# Designing a minibinder against an RIIa domain-containing protein

The target is an RIIa domain-containing protein from Saprolegniaceae.

Target sequence: MTTAGRDAKDLLITTKRAIVTKVQTRHKANETFLQHDLENDYDYMVKTTDPIFADALEAIVQHKPEQVASYLADFMVGGEIDLMKFKRSQLQTQFYFDRKVRDVMSLAIGAVIQDRPTDVRAYLADFFQKRSNDY

Starting binder: SNDLIELAREIIELGREVIRRAGELSEEEKAEIVKYVKRGIYSVMYLVRDNPDINKELFDVLIRLQ

Computed backbone of the complex, before any changes:
Amino acid sequence: MTTAGRDAKDLLITTKRAIVTKVQTRHKANETFLQHDLENDYDYMVKTTDPIFADALEAIVQHKPEQVASYLADFMVGGEIDLMKFKRSQLQTQFYFDRKVRDVMSLAIGAVIQDRPTDVRAYLADFFQKRSNDY
Amino acid sequence: SNDLIELAREIIELGREVIRRAGELSEEEKAEIVKYVKRGIYSVMYLVRDNPDINKELFDVLIRLQ
Repeated sequence: MTTAGRDAKDLLITTKRAIVTKVQTRHKANETFLQHDLENDYDYMVKTTDPIFADALEAIVQHKPEQVASYLADFMVGGEIDLMKFKRSQLQTQFYFDRKVRDVMSLAIGAVIQDRPTDVRAYLADFFQKRSNDY
Repeated sequence: SNDLIELAREIIELGREVIRRAGELSEEEKAEIVKYVKRGIYSVMYLVRDNPDINKELFDVLIRLQ
């Protein structure tokens, strides 16, 4: 194993240990105010939510609608989206994401973790619809 | 609290290091390390939901790991 290959394996091992140790220690230390089952957050999100967000992020970056929450609400409902309904943003993609998308998407992830809906698409359709005037 | 914010910042730094050094990892190594960083992100993101700056940084790391 080269020095570079050893450094890469050290990164993997160190990161795994840090995440496992710190998350377990902090979760245990804070258990008295937690109402939430954090042990299964990763499994729940990966199974129910990560694919939906990956598809949504791809679509939002491709079309760059000015009305982000309204677009994402329609996206979550499914079917064909009438793109003539949504004016395209003139911002370059990185600025568009930073100004228009990041805040509402991060709120959506937090809400899904908190509420653990059975039907994530339906939940997110409603979540984004309620925020259509704000984002 | 300060403890949760510090934990979230540590996870952000670990995630950023993984992103910076992703080219040093095989596809299998990347998949494994991403699993652990995502575990960290999802375990704290709800707990620090009232700190919008930290939540945005956690989200940034999450999407860059895609």

All structures and binding changes described here are computed predictions, and none has been confirmed by measurement.

1. Replacing I with L at binder position 33 is predicted to leave binding unchanged from the parent, meaning the best design so far. Either side chain packs from helix 2 against target L11, L12 and T15, so this mostly nonpolar patch appears to accept both shapes. The starting design remains the parent.

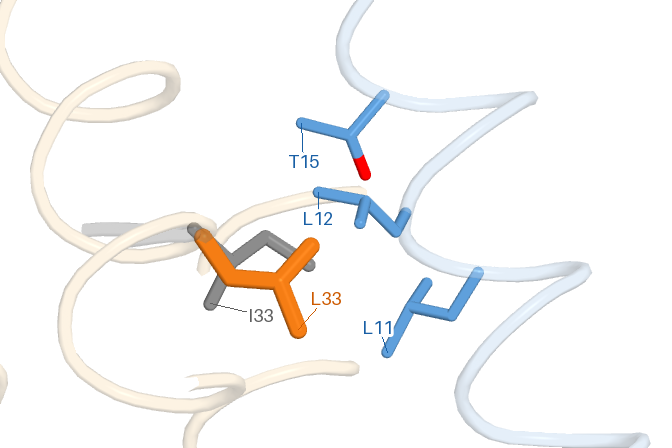
I to L at position 33 beside target L11, L12 and T15, with the old side chain gray, the new one orange and the target's residues blue. The close-ups each come from a single predicted structure, whose polar contacts are dashed; the text goes by what most predictions agree on, which may be fewer bonds.

2. Applied to the parent, L to Y at position 7 with Y to G at position 42 disfavors binding in the model. Binder L7 lies against target K22 and R26, while binder Y42 packs on target Y42, M45, I109 and I113 and hydrogen-bonds to D50. The variant has no reliable pose. Glycine gives up that whole side chain, though either replacement could contribute.

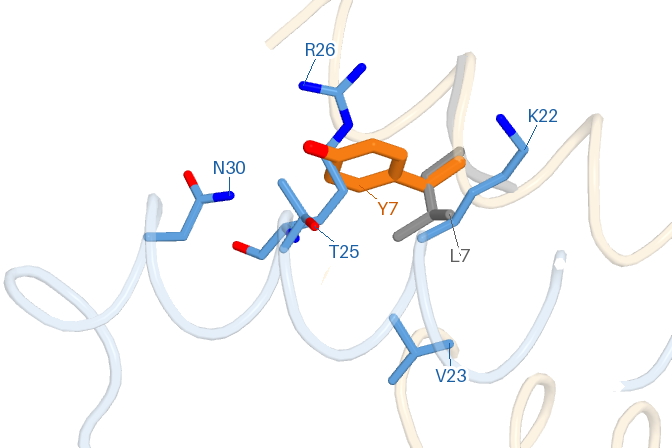
L to Y at position 7, overlaid on the parent's pose, near target K22 and R26.

3. The binder carrying L to I at position 14 shows no change in predicted affinity. This helix 1 residue keeps its packing on target A18 and I19 and now reaches K22, while binder S43 and L47 pick up target R26. The added contacts bring no clear benefit, and the parent stays.

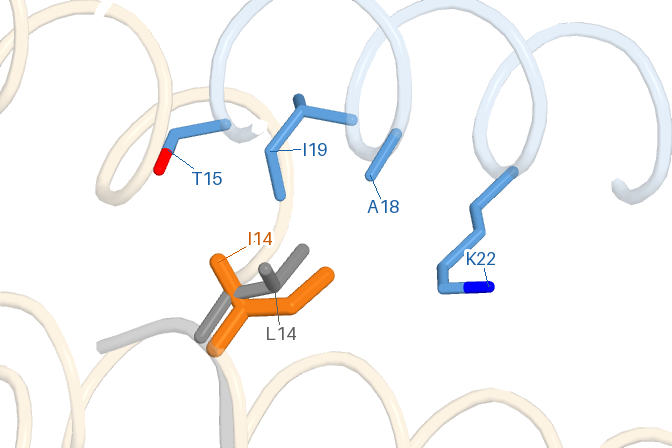
L to I at position 14, with target A18, I19 and K22.

4. The computed outcome for E to D at position 32 with F to Q at position 59 is a loss. Binder E32 packs on target L12 and forms a salt bridge with K16. Binder F59, on helix 3, sits among target F97, R102, M105, S106 and I109. The variant cannot be placed with confidence, but a shorter acid might miss K16, and a polar amide probably suits the ring's site poorly.

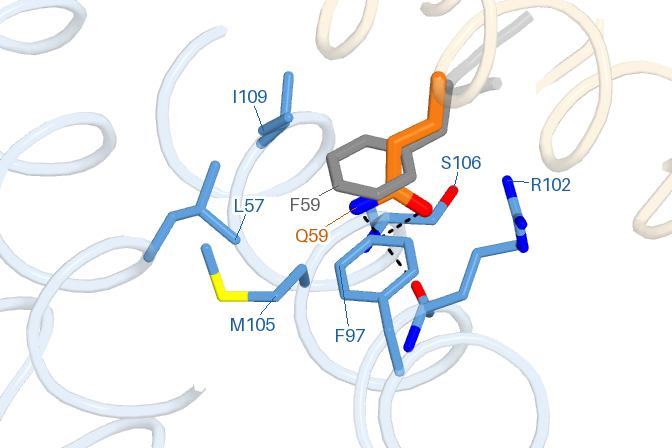
F to Q at position 59, with target F97, R102, M105 and I109.

5. Combining S to N at position 43 with F to Q at position 59 is predicted to weaken binding. Binder S43 only grazes target V23, L38 and D41, and the variant's pose is again uncertain. The replacement shared with variant 4 casts suspicion on position 59 without isolating it.

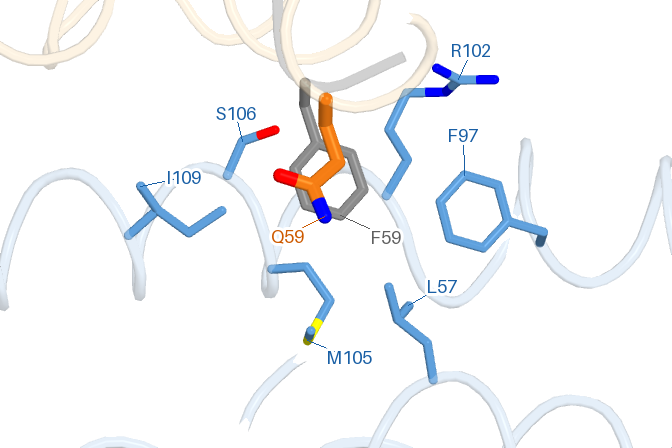
F to Q at position 59, among target L57, F97, M105 and S106.

6. Applied together, R to V at position 21 and D to F at position 60 disfavor predicted binding. Binder R21 hydrogen-bonds to the backbone of target D7 and packs on L11, and binder D60 forms a salt bridge with target R102. Neither new side chain can make those polar bonds, which may explain why no convincing complex emerges.

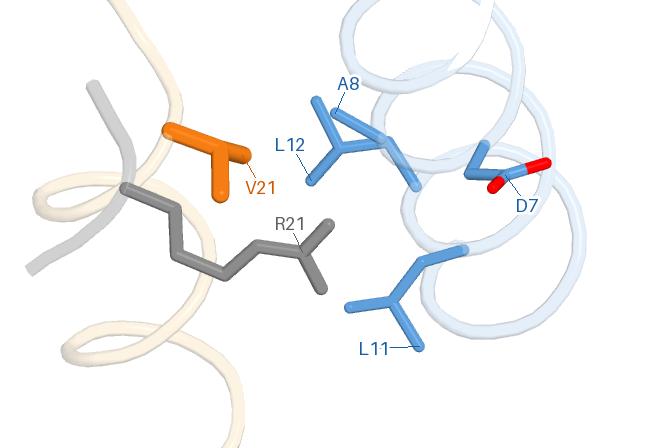
R to V at position 21, near target D7 and L11.

7. With Y to A at position 42, the binder shows a loss of predicted affinity and has no dependable pose. This single replacement isolates the tyrosine. A methyl group can neither span target Y42, M45, I109 and I113 nor hydrogen-bond to D50, so the ring, its hydroxyl or both appear important.

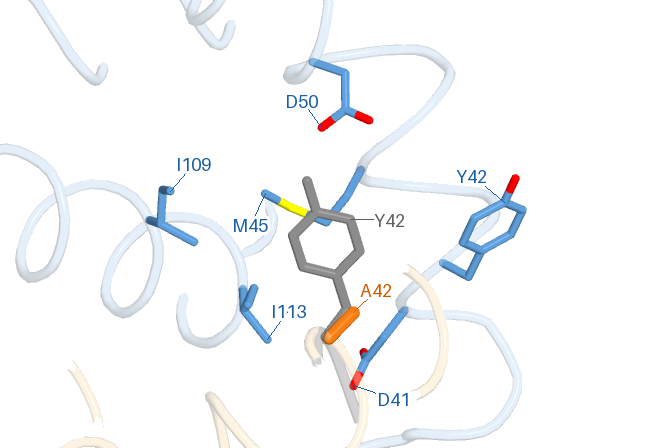
Y to A at position 42, overlaid on the parent's pose, with target Y42, M45, D50 and I113.

8. The modelled outcome for L to Y at position 14 with Y to K at position 42 is a loss, and the binder's placement is unresolved. Lysine could in principle pair with target D50, but it lacks tyrosine's flat packing surface. The new ring at position 14 might also crowd target A18 and I19.

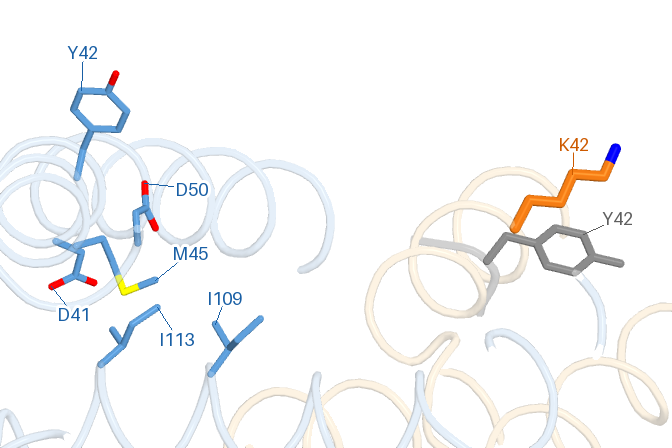
Y to K at position 42, with target Y42, M45, D50 and I113.

9. Pairing M to L at position 45 with F to E at position 59 is predicted to weaken binding. In the parent, both residues pack on target S106 and I109. The variant yields no trustworthy structure. Burying a charge near target F97 and M105 is probably costly, although the leucine's share is unknown.

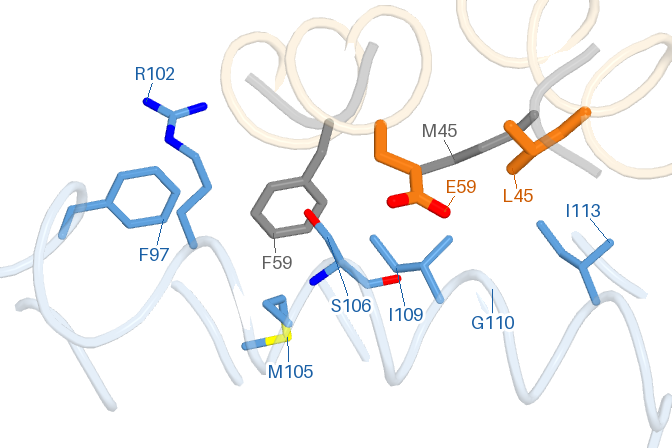
F to E at position 59 and M to L at position 45, with target F97, M105, S106 and I109.

10. Applied to the parent, V to A at position 18 with M to Y at position 45 favors binding in the model. Binder M45 packs on target S106 and I109, whereas Y45 covers I109, G110 and I113 and hydrogen-bonds to S106, including its backbone. Target G110, having no side chain, plausibly leaves room for the ring. Position 18 stays marginal, so tyrosine is the likelier cause, though it is not tested alone. Elsewhere, binder D3 gains a salt bridge to target R26, and binder I33 loses target T15. This variant becomes the parent.

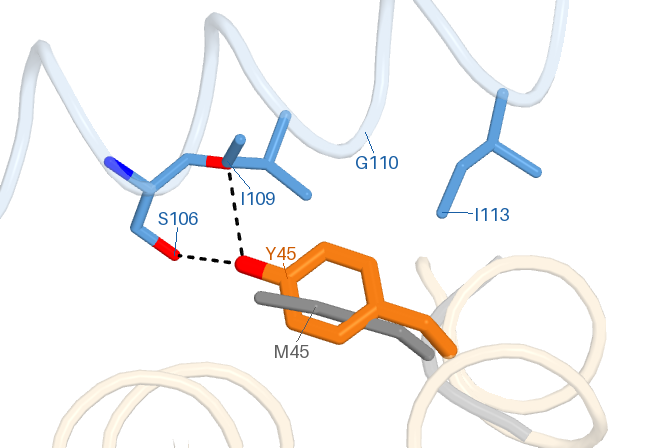
M to Y at position 45, with target S106, I109, G110 and I113.

11. The binder carrying S to F at position 43 and Y to I at position 46 shows a large loss of predicted affinity. In the parent, binder S43 packs on target L38, and binder Y46 on target H36 and Q114. With no credible pose, we can only suggest that phenylalanine crowds the serine's site or that isoleucine lacks tyrosine's reach.

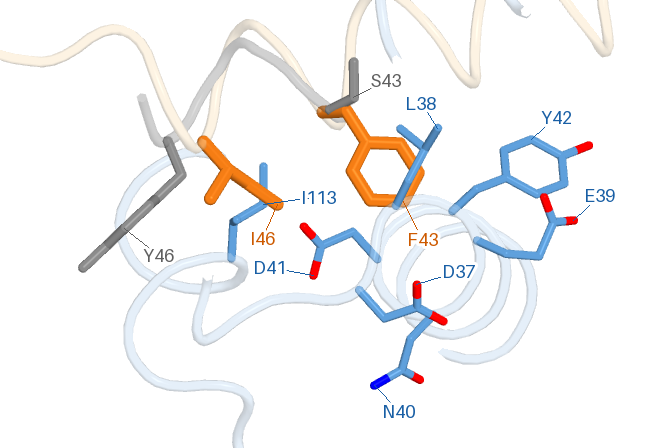
Y to I at position 46 and S to F at position 43, overlaid on the parent's pose, near target L38, D41 and I113.

12. The computed outcome for I to L at position 33, now on the newer parent, is a gain. Leucine keeps target L11 and L12 and recovers T15. Binder Y42 also gains packing on target I113, while the D3 salt bridge disappears. In variant 1, isoleucine already touches T15, which may be why the same replacement is neutral there. L33 is carried forward.

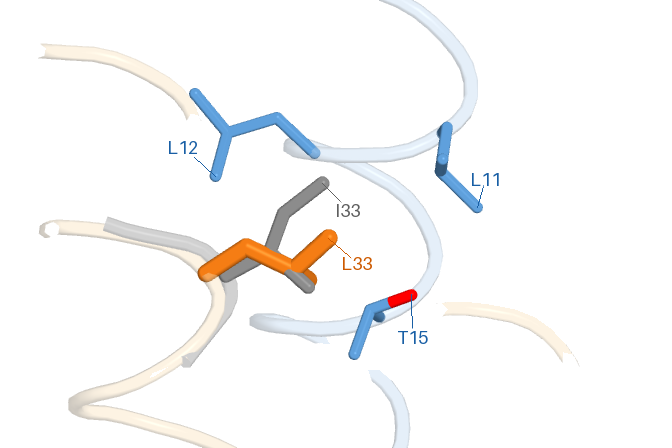
I to L at position 33, with target L11, L12 and T15.

13. Combining N to R at position 55 with K to Y at position 56 is predicted to strengthen binding greatly. Binder N55 hardly reaches target S106, but R55 hydrogen-bonds to it, packs on S106 and L107, and forms a salt bridge with D103. Binder Y56 trades the lysine's salt bridge with target D103 for a hydrogen bond and packs on R102 and D103. The pair seems to keep the charge pairing while covering more surface, so neither takes sole credit. Although binder Y45 loses a hydrogen bond to target S106, this variant becomes the parent.

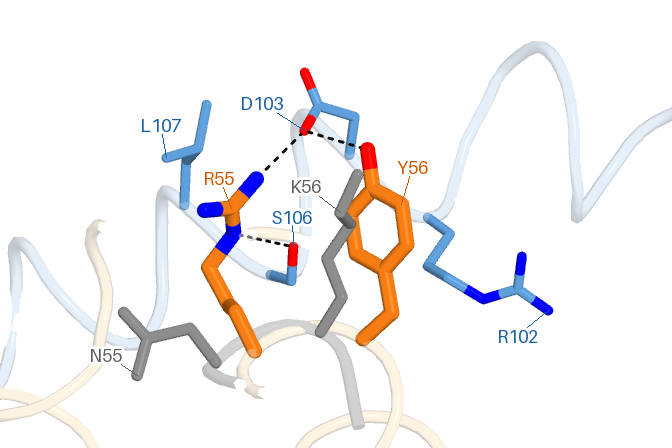
K to Y at position 56 and N to R at position 55, with target R102, D103, S106 and L107.

14. Applied alone, F to V at position 59 strongly disfavors predicted binding. Valine retains target S106 and I109 but loses F97, R102 and M105, and binder helix 1 sheds some packing on target A18 and K22. Valine is nonpolar but apparently too small for the site.

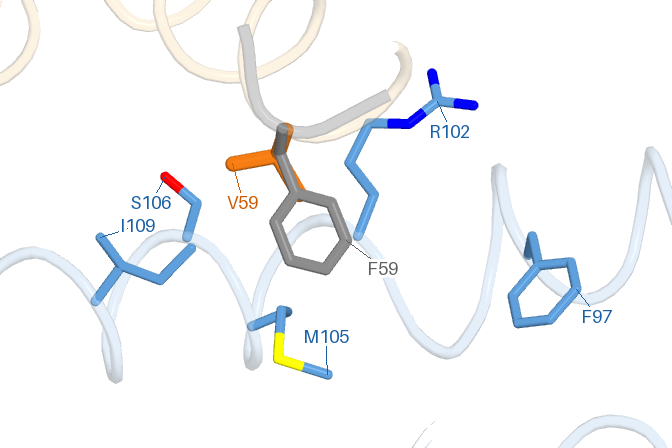
F to V at position 59, with target F97, R102, M105, S106 and I109.

15. With F to L at position 59, the binder shows a large loss of predicted affinity. Leucine reaches target R102 and S106 but misses F97, M105 and I109. Taken with the other replacements here, this suggests that the site needs the size and flat shape of the ring.

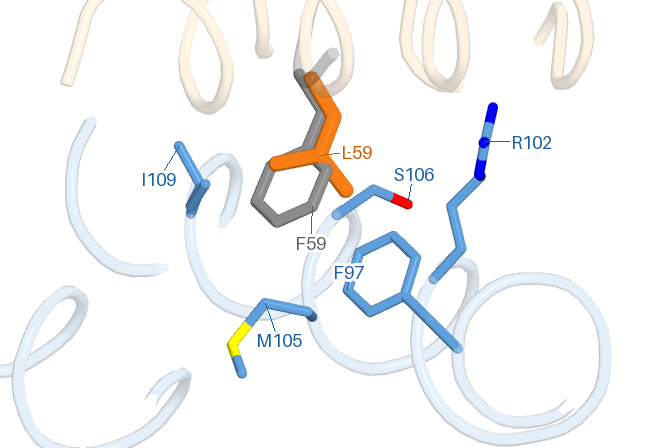
F to L at position 59, with target F97, R102, M105, S106 and I109.

16. The predicted outcome for L to M at position 47 is a wash. Methionine keeps target F33 but loses R26, and binder Y46 loses its hydrogen bond to target Q114. These contacts seem to matter little here, and the parent stays.

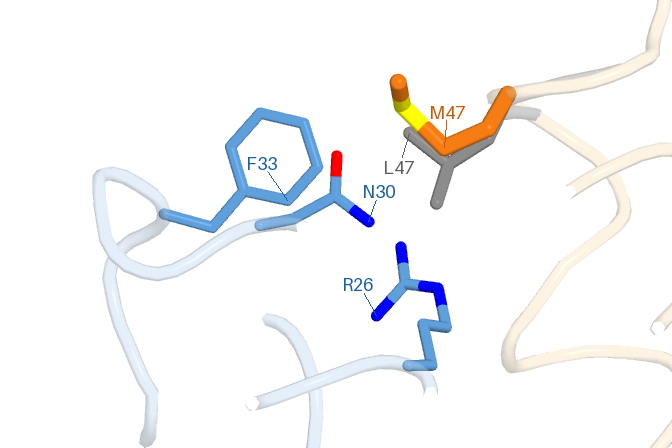
L to M at position 47, with target R26 and F33.

The best design is variant 13, which carries A18, L33, Y45, R55 and Y56. It is predicted to bind far better than the starting design, with a confidently modelled interface.

Final binder: SNDLIELAREIIELGREAIRRAGELSEEEKAELVKYVKRGIYSVYYLVRDNPDIRYELFDVLIRLQ

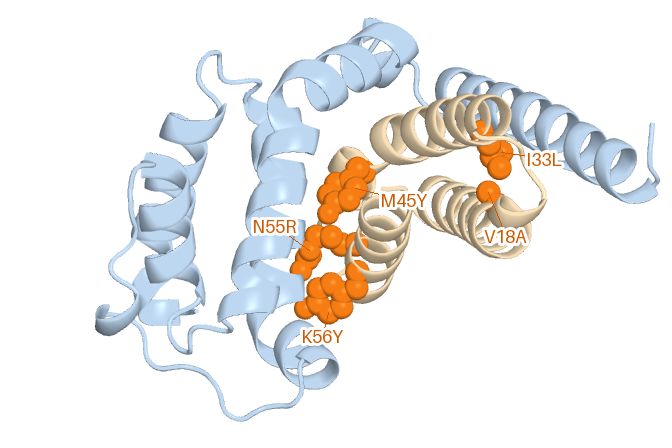
The whole final complex, with the target pale blue, the binder pale orange and the side chains that differ from the start as orange spheres.

The predictions most clearly favor two aromatic anchors on the binder: F59 against target F97, M105 and I109, and Y42 between the target's Y42, M45, I113 and D50. They also favor, as parts of paired replacements, a tyrosine at position 45 over target G110, and R55 with Y56 around target D103. Leucine at position 33 suits the target's L11, L12 and T15, depending on the rest of the binder, while positions 14 and 47 tolerate a similar nonpolar side chain.

The predictions argue against shrinking either anchor and, less directly, against putting an amide or a charge in its place. Binder R21, E32, S43, Y46 and D60 are also safer kept, although that evidence comes only from paired replacements.